A surface made largely of loops, rich in glycine and proline, poses an awkward chemical problem: a binder must fit small nonpolar patches while accommodating exposed backbone and nearby acidic side chains. Such was the site on the isochorismatase family protein YecD from Pseudomonadota.

Target sequence: MSSALLIIDMQVGLFNGPDQPHDGERILANIQQLIRRAREREIPIFAVRHTGPQGSPIEVGSAFWQLLPALELNPGTDILFDKRKPNAFHGTALAEQLRAGGIDELHIVGMKTQYCIDSTCRAAADLGFKPVLVADAHTCMDTPALPARAIIEHHNATLNGAFAKVSNAADVIF

Starting 80-residue minibinder: SNESPDEARERFEKLDKENRKLFKETLEKNRRQVKKEIKEEGSEELEEKLANVEEALKYVNASPKEFAKAFRKYMESFGL

Predicted structure:
């Protein structure tokens, strides 16, 4: 019935670092469009930062830890929070906040496909939410085992039905 | 949306320069913190951390491929 947008780990060091994510410009553009449409429909926007310990590249306050300025997120109206595990529900208030807002449907975008996107989709389903994975709004880097494109396509196929509804950004309706 | 090859090269070079600056600054901050911790109570783990930070600093002026590899290795050493 009620929807939210969850933006995962769209941080300077992860997205704009020297290790560039696959198809990053298109993925960012799709996320920006979803943010705009969510605002038009007054859909709550949650954005999570993966946070490392002091001395790590993504410690709180570091340049790499910051959310991308291009997202134009507003701390006054959007719900910004931190996590320390791939699963955005683990050790956070996310589930409680979604339930308090009467939110059943959670649109998931961001990075990395095989880590935080995967883990959060599965956790959302297990907790009784209705995750919607936006097929062309998540990304990752090449790995030694697989190119990023194969990882993304595999996860879209694997998560669809069993854990999430997989939809293209253009087909999302808030 | 359509970007010329020259525009793409300039954008890459600007981003690369920004990333190298951030990488160096982050590693230098980390090095200072690790050295402080060693003075307080040294450990083999902290000495290894220091060695890894020093090794990563060698790549701030490396080729783009070598820099990207060093950045990935540095991030992975923190589970990222």
């Amino acid at each position: 019935m009620s929807s939210a947008l969850l933006i995962i780990d769209m941080q300077v060091g992860l997205f704009n670092g020297p290790d560039q994510p696959h198809d990053g410009e298109r993925i960012l553009a799709n996320i920006q469009q979803l943010i705009r449409r969510a605002r038009e429909r007054e859909i709550p926007i949650f954005a999570v930062r993966h946070t490392g310990p002091q001395g790590s590249p993504i410690e709180v306050g570091s340049a790499f830890w910051q959310l991308l300025p291009a997202l134009e997120l507003n701390p006054g109206t959007d719900i910004l929070f931190d996590k320390r595990k791939p699963n955005a529900f683990h050790g956070t208030a996310l589930a409680e906040q979604l339930r308090a807002g009467g939110i059943d449907e959670l649109h998931i975008v961001g990075m990395k496909t095989q880590y935080c996107i995967d883990s959060t989709c599965r956790a959302a389903a297990d907790l009784g939410f209705k995750p919607v994975l936006v097929a062309d709004a998540h990304t990752c880097m090449d790995t030694p085992a697989l190119p990023a494109r194969a990882i993304i396509e595999h996860h879209n196929a694997t998560l669809n039905g069993a854990f999430a509804k997989v939809s293209n950004a253009a087909d999302v309706i808030f | 949306s359509n970007e010329s090859p020259d525009e793409a090269r300039e954008r890459f070079e600007k981003l690369d320069k920004e990333n190298r600056k951030l990488f160096k600054e982050t590693l230098e901050k980390n090095r200072r913190q690790v050295k402080k911790e060693i003075k307080e109570e040294g450990s083999e783990e902290l000495e290894e951390k220091l060695a890894n930070v020093e090794e990563a600093l060698k790549y701030v002026n490396a080729s783009p491929k070598e820099f990207a590899k060093a950045f990935r290795k540095y991030m992975e050493s923190f589970g990222l």

All structures and outcomes were computed, not measured, with each effect inferred by comparing modelled interfaces. Each mutant was built on the running best, initially the starting design. Residues belong to the binder unless assigned to the target.

Arg72Leu and Phe78Leu were introduced in helix 3, and the predicted outcome was a large decline in binding. Arg72 had formed a salt bridge with target Asp19 and a hydrogen bond to the backbone of target Asp142, while Phe78 lay against target Ser56 and Pro57. The mutant could not be placed reliably, and the two effects were not separable.

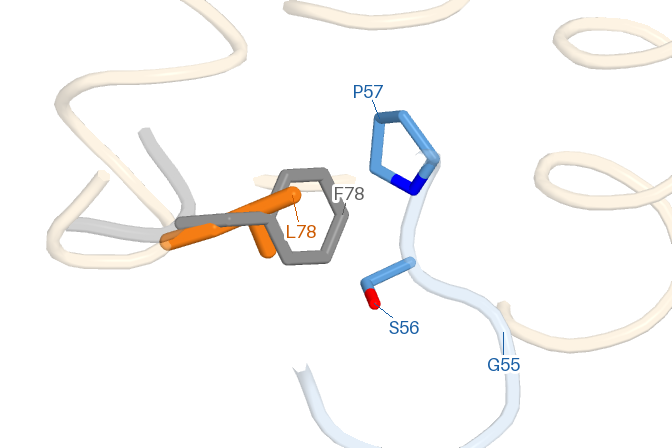
Phe78Leu beside target Gly55, Ser56 and Pro57, with the old side chain gray, the new one orange and target residues blue. In every panel, a dashed line is a polar contact in that particular model; the description keeps to bonds found in a majority of the models.

With Asn30Arg and Gln33Met in helix 1, the binder ranked above the running best in predicted binding, and both were carried forward. Position 30 moved its hydrogen bond from the backbone of target Gly55 to that of Gln54. Met33 covered both residues, whereas glutamine had only grazed Gln54, and Phe78 gained a backbone hydrogen bond to target His50. Greater reach and nonpolar surface may together have suited this loop.

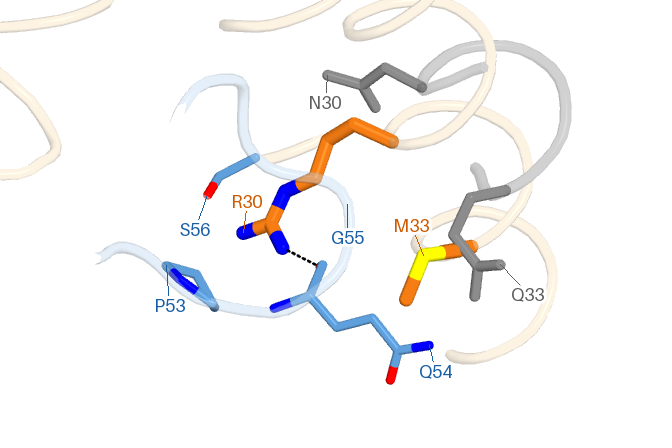
Asn30Arg and Gln33Met beside target Pro53 to Ser56.

There was reason to expect that Leu22Phe and Arg72Gln left binding about unchanged, and neither was kept. In helix 1, Phe22 still met target Phe64 but exchanged target Ala63 for Pro57. Gln72 lost the salt bridge to target Asp19, suggesting that this bridge was dispensable or its loss was offset.

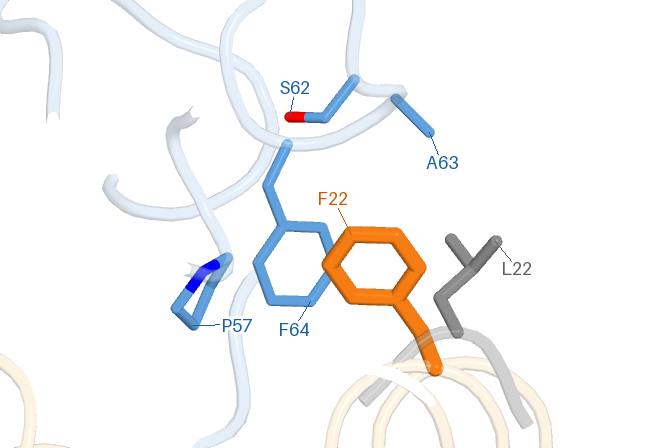
Leu22Phe near target Pro57, Ala63 and Phe64.

Following Leu22Asn and Arg72Lys, the modelled complex was far more stable, and this mutant became the running best. Asn22 lay against target Ala63 and Phe64 as leucine had, and Lys72 only brushed target Asp19, so local contacts did not explain the gain. The interface may have settled more favorably: despite some losses elsewhere, Phe71 reached target Pro57, Phe78 reached target Gly55, and Tyr74 hydrogen-bonded to that glycine's backbone.

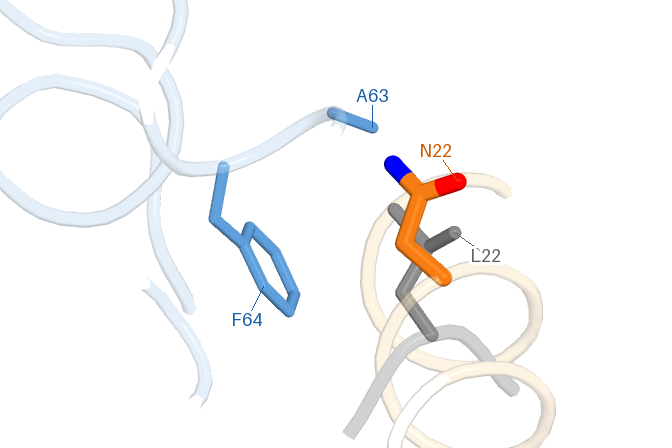
Leu22Asn beside target Ala63 and Phe64.

Adding Arg11Tyr and Asn19Pro to helix 1 was predicted to make binding much weaker. Tyr11 offered no lasting contact in place of the salt bridge to target Glu25. Pro19 touched target Pro18 and Phe64 but lost the hydrogen bond to the backbone of target Asn16. Proline cannot donate such a bond and may also have strained the helix.

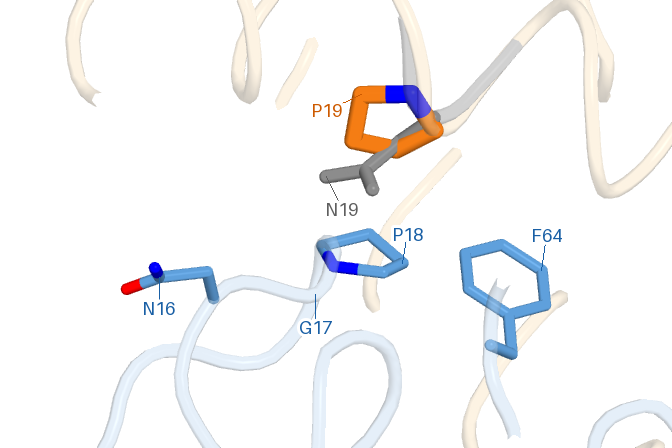
Asn19Pro near target Asn16, Gly17, Pro18 and Phe64.

The mutant carrying Asn22Leu and Val53Thr was computed to bind far less tightly than the running best. Position 22 kept its partners, and position 53 in helix 2 had no steady ones before or after. However, Phe71 left target Pro57 and Tyr74 lost its backbone bond. This reversal suggested an indirect benefit from Asn22, although a polar threonine might also have disturbed the fold.

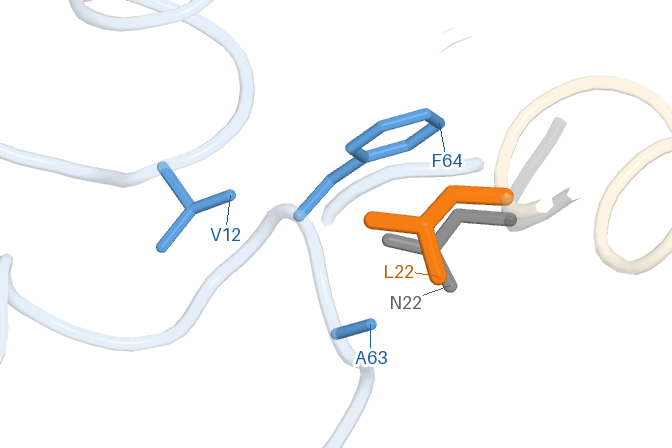
Asn22Leu near target Val12, Ala63 and Phe64.

Arg11Val and Phe71Met were introduced, and predicted binding declined steeply. Valine could not pair with target Glu25, and Met71 retained target Pro18 and Phe64 but not Pro57. The binder shifted, drawing Asn19 and Phe67 off target Pro18. A flexible methionine may have braced the prolines less well than a flat ring, though the lost charge pair was also a plausible cause.

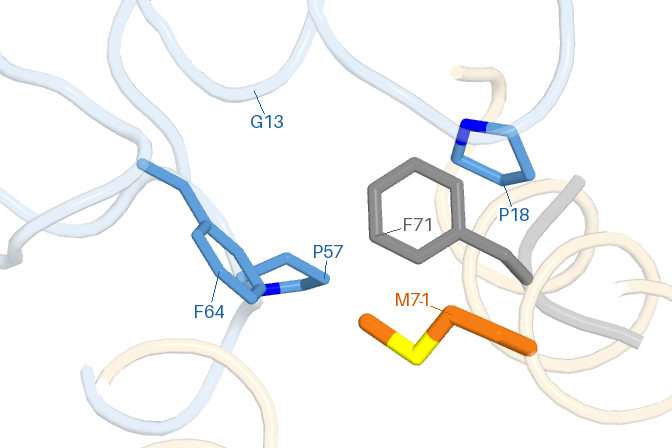
Phe71Met among target Gly13, Pro18, Pro57 and Phe64.

With Ala68Ser and Phe71Tyr in helix 3, the binder ranked below the running best in predicted affinity. Ser68 stayed against target Pro18. Tyr71 gained a hydrogen bond to the backbone of target Gly13 but left target Pro57, and Tyr74 lost its bond to target Gly55. The new polar contacts, including a salt bridge from Lys72 to target Asp19, apparently did not compensate.

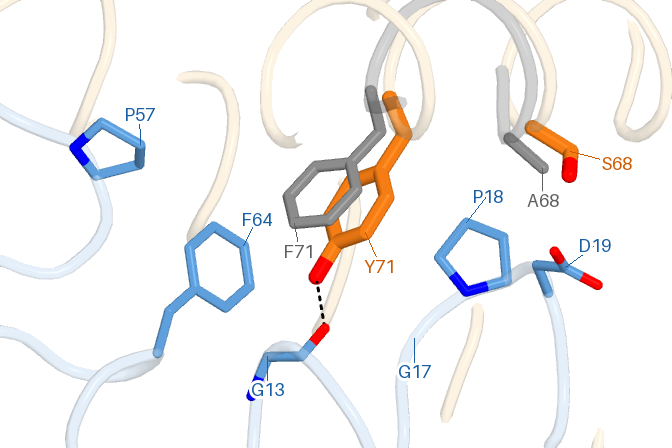
Phe71Tyr and Ala68Ser near target Gly13, Pro18, Pro57 and Phe64.

Thr26Val and Met75Arg were expected to weaken binding greatly. In helix 1, Val26 rested on target Pro57 and Phe64, which threonine had only skimmed. In helix 3, Arg75 abandoned the methionine's contacts with target Pro57 and Ile58 and paired with target Asp19, close to target Lys112. Lost nonpolar packing and repulsion from that lysine probably outweighed the salt bridge.

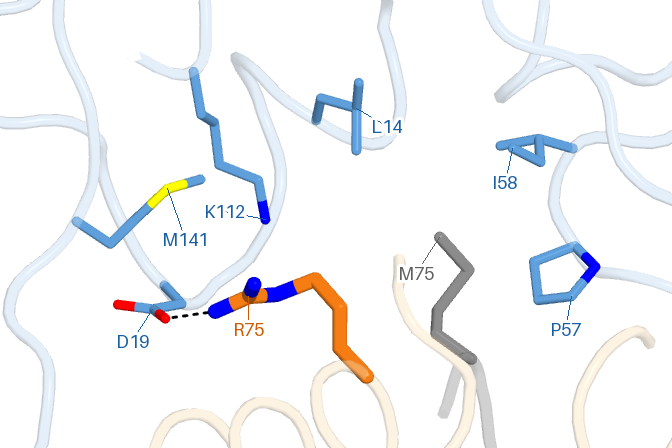
Met75Arg among target Asp19, Pro57, Ile58 and Lys112.

Following Leu15Phe in helix 1 and Phe67Trp in helix 3, the predicted complex was far less stable. Leu15 had rested on target Asn16, and Phe67 on target Pro18. Two larger side chains may have crowded this loop, but no dependable binding arrangement emerged to show it.

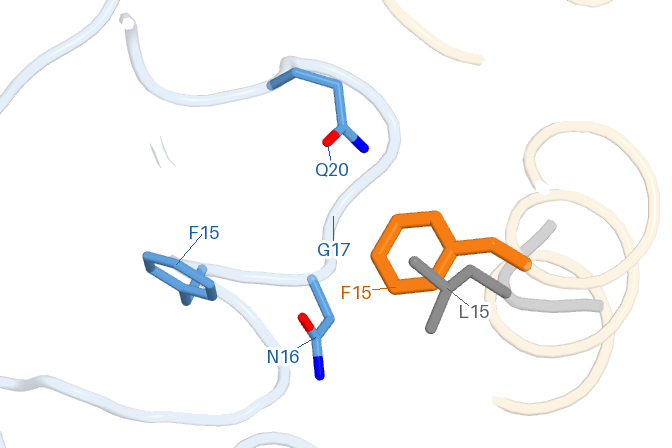
Binder Leu15Phe near target Asn16, Gly17 and Gln20.

Adding Phe71Trp and Phe78Gln was expected to loosen binding considerably. Phe71 had spanned target Pro18, Pro57 and Phe64, while Phe78 covered target Pro53 and Gly55 to Pro57. The mutant's placement was uncertain, leaving excess bulk at 71 and loss of the ring at 78 as possible causes.

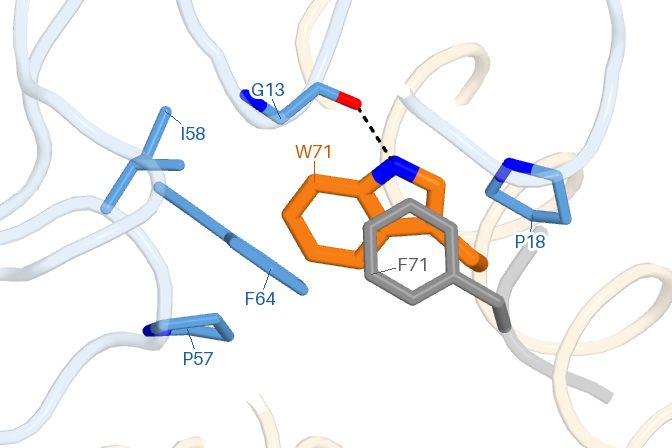
Phe71Trp among target Pro18, Pro57, Ile58 and Phe64.

The mutant with Leu15Glu and Lys72Asp was modelled as binding much less tightly than the running best. Glu15 lost contact with target Asn16, Asp72 sat against the like-charged target Asp19, and Arg11 lost its salt bridge. Added negative charge appeared ill suited to this acidic stretch of the target.

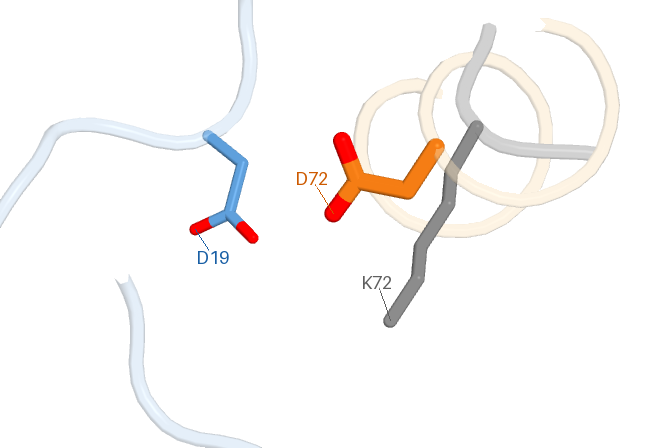
Lys72Asp beside target Asp19.

Leu15Gly and Phe67Trp were introduced, and the computed outcome was a decline in binding. Gly15 had no side chain to offer target Asn16, and Asn19 slipped off target Gly17 and Pro18. Trp67 remained on that proline, so tryptophan here did not necessarily prevent docking, and its earlier partner Phe15 may have contributed to that steeper decline.

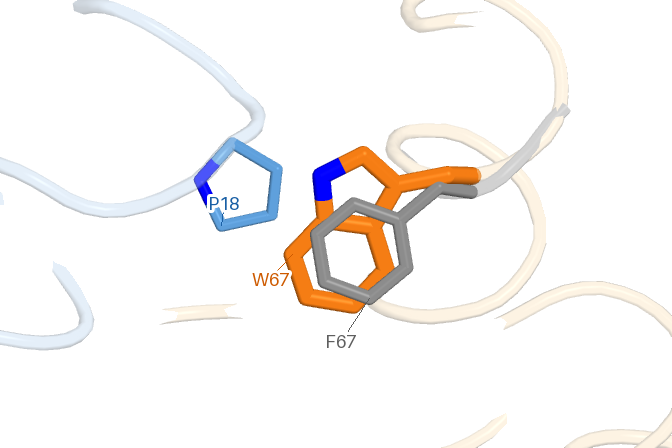
Phe67Trp beside target Pro18.

With Thr26Met and Phe67Val, predicted affinity fell far below that of the running best. Met26 reached target Pro57 and Phe64, but the short Val67 lost target Pro18. Lys29 also lost its salt bridge to target Glu59, and Met33 left target Gln54. Extra packing at position 26 again seemed unable to offset losses elsewhere.

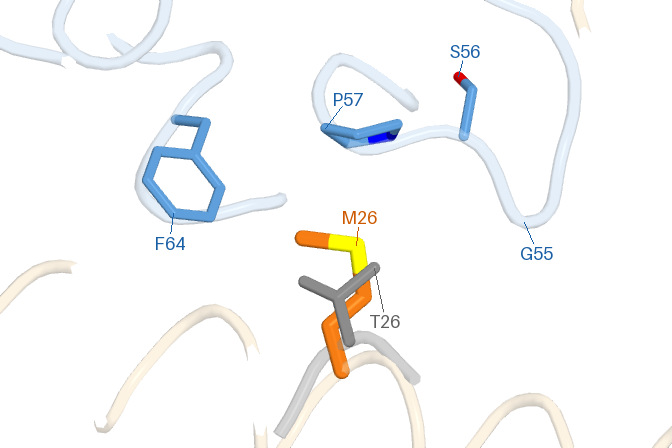
Thr26Met near target Gly55, Ser56, Pro57 and Phe64.

There was reason to expect that Met75Leu and Phe78Ser made binding much weaker. The original pair had covered target Pro53 and Gly55 to Ile58, and the mutant could not be docked with confidence. A shorter, branched leucine and a small, polar serine presumably covered that loop poorly.

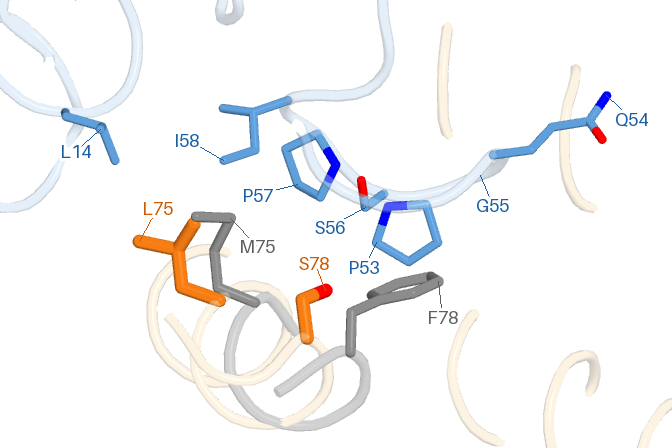
Phe78Ser and Met75Leu laid onto the earlier design's pose, near target Pro53 to Ile58.

Following Phe23Tyr in helix 1 and Phe67Leu, the computed complex was much less stable. Phe23 had met target Phe64, and Phe67 target Pro18. An added hydroxyl or a lost ring could have disturbed these nonpolar contacts, but no trustworthy structure distinguished the two.

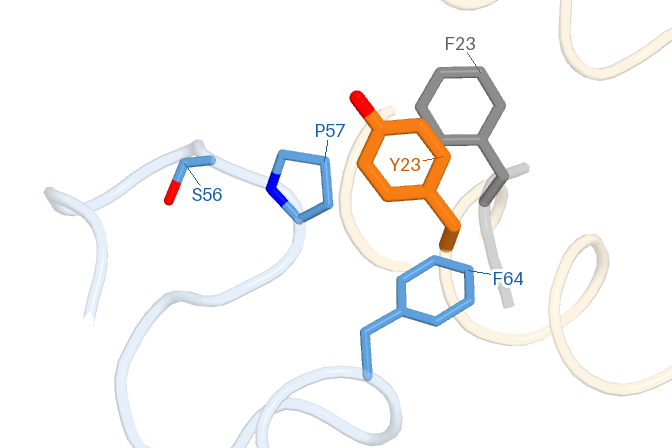
Phe23Tyr near target Ser56, Pro57 and Phe64.

The best design overall carried Leu22Asn, Asn30Arg, Gln33Met and Arg72Lys. Its interface was confidently modelled, and its predicted binding was far better than that of the start.

Final sequence: SNESPDEARERFEKLDKENRKNFKETLEKRRRMVKKEIKEEGSEELEEKLANVEEALKYVNASPKEFAKAFKKYMESFGL

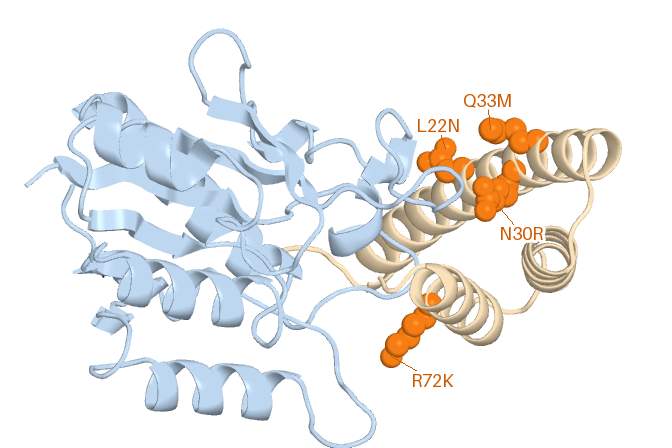
The final complex, with the target pale blue, the binder pale orange and the replaced side chains as orange spheres.

The predictions favored a nonpolar, largely aromatic face over the target's prolines: Phe67 on target Pro18, Phe71 between target Pro18, Pro57 and Phe64, and Met75 and Phe78 along the loop holding target Pro57, with Phe23 against target Phe64. Around this face they favored hydrogen-bond donors to the target backbone (Asn19 to Asn16, Tyr74 to Gly55), nonpolar Leu15 against target Asn16, and basic Arg11 and Lys29 opposite target Glu25 and Glu59. Gains came with long side chains at 30 and 33, and with a small amide at 22 alongside lysine at 72. Because replacements came in pairs, individual preferences remained inferences.

The predictions disfavored mutants that altered the phenylalanines of this face, removed Arg11, put proline or glycine into helix 1, or placed like charges near target Asp19 or Lys112. New hydrogen bonds or salt bridges brought no net predicted benefit when packing on target Pro57 was lost with them.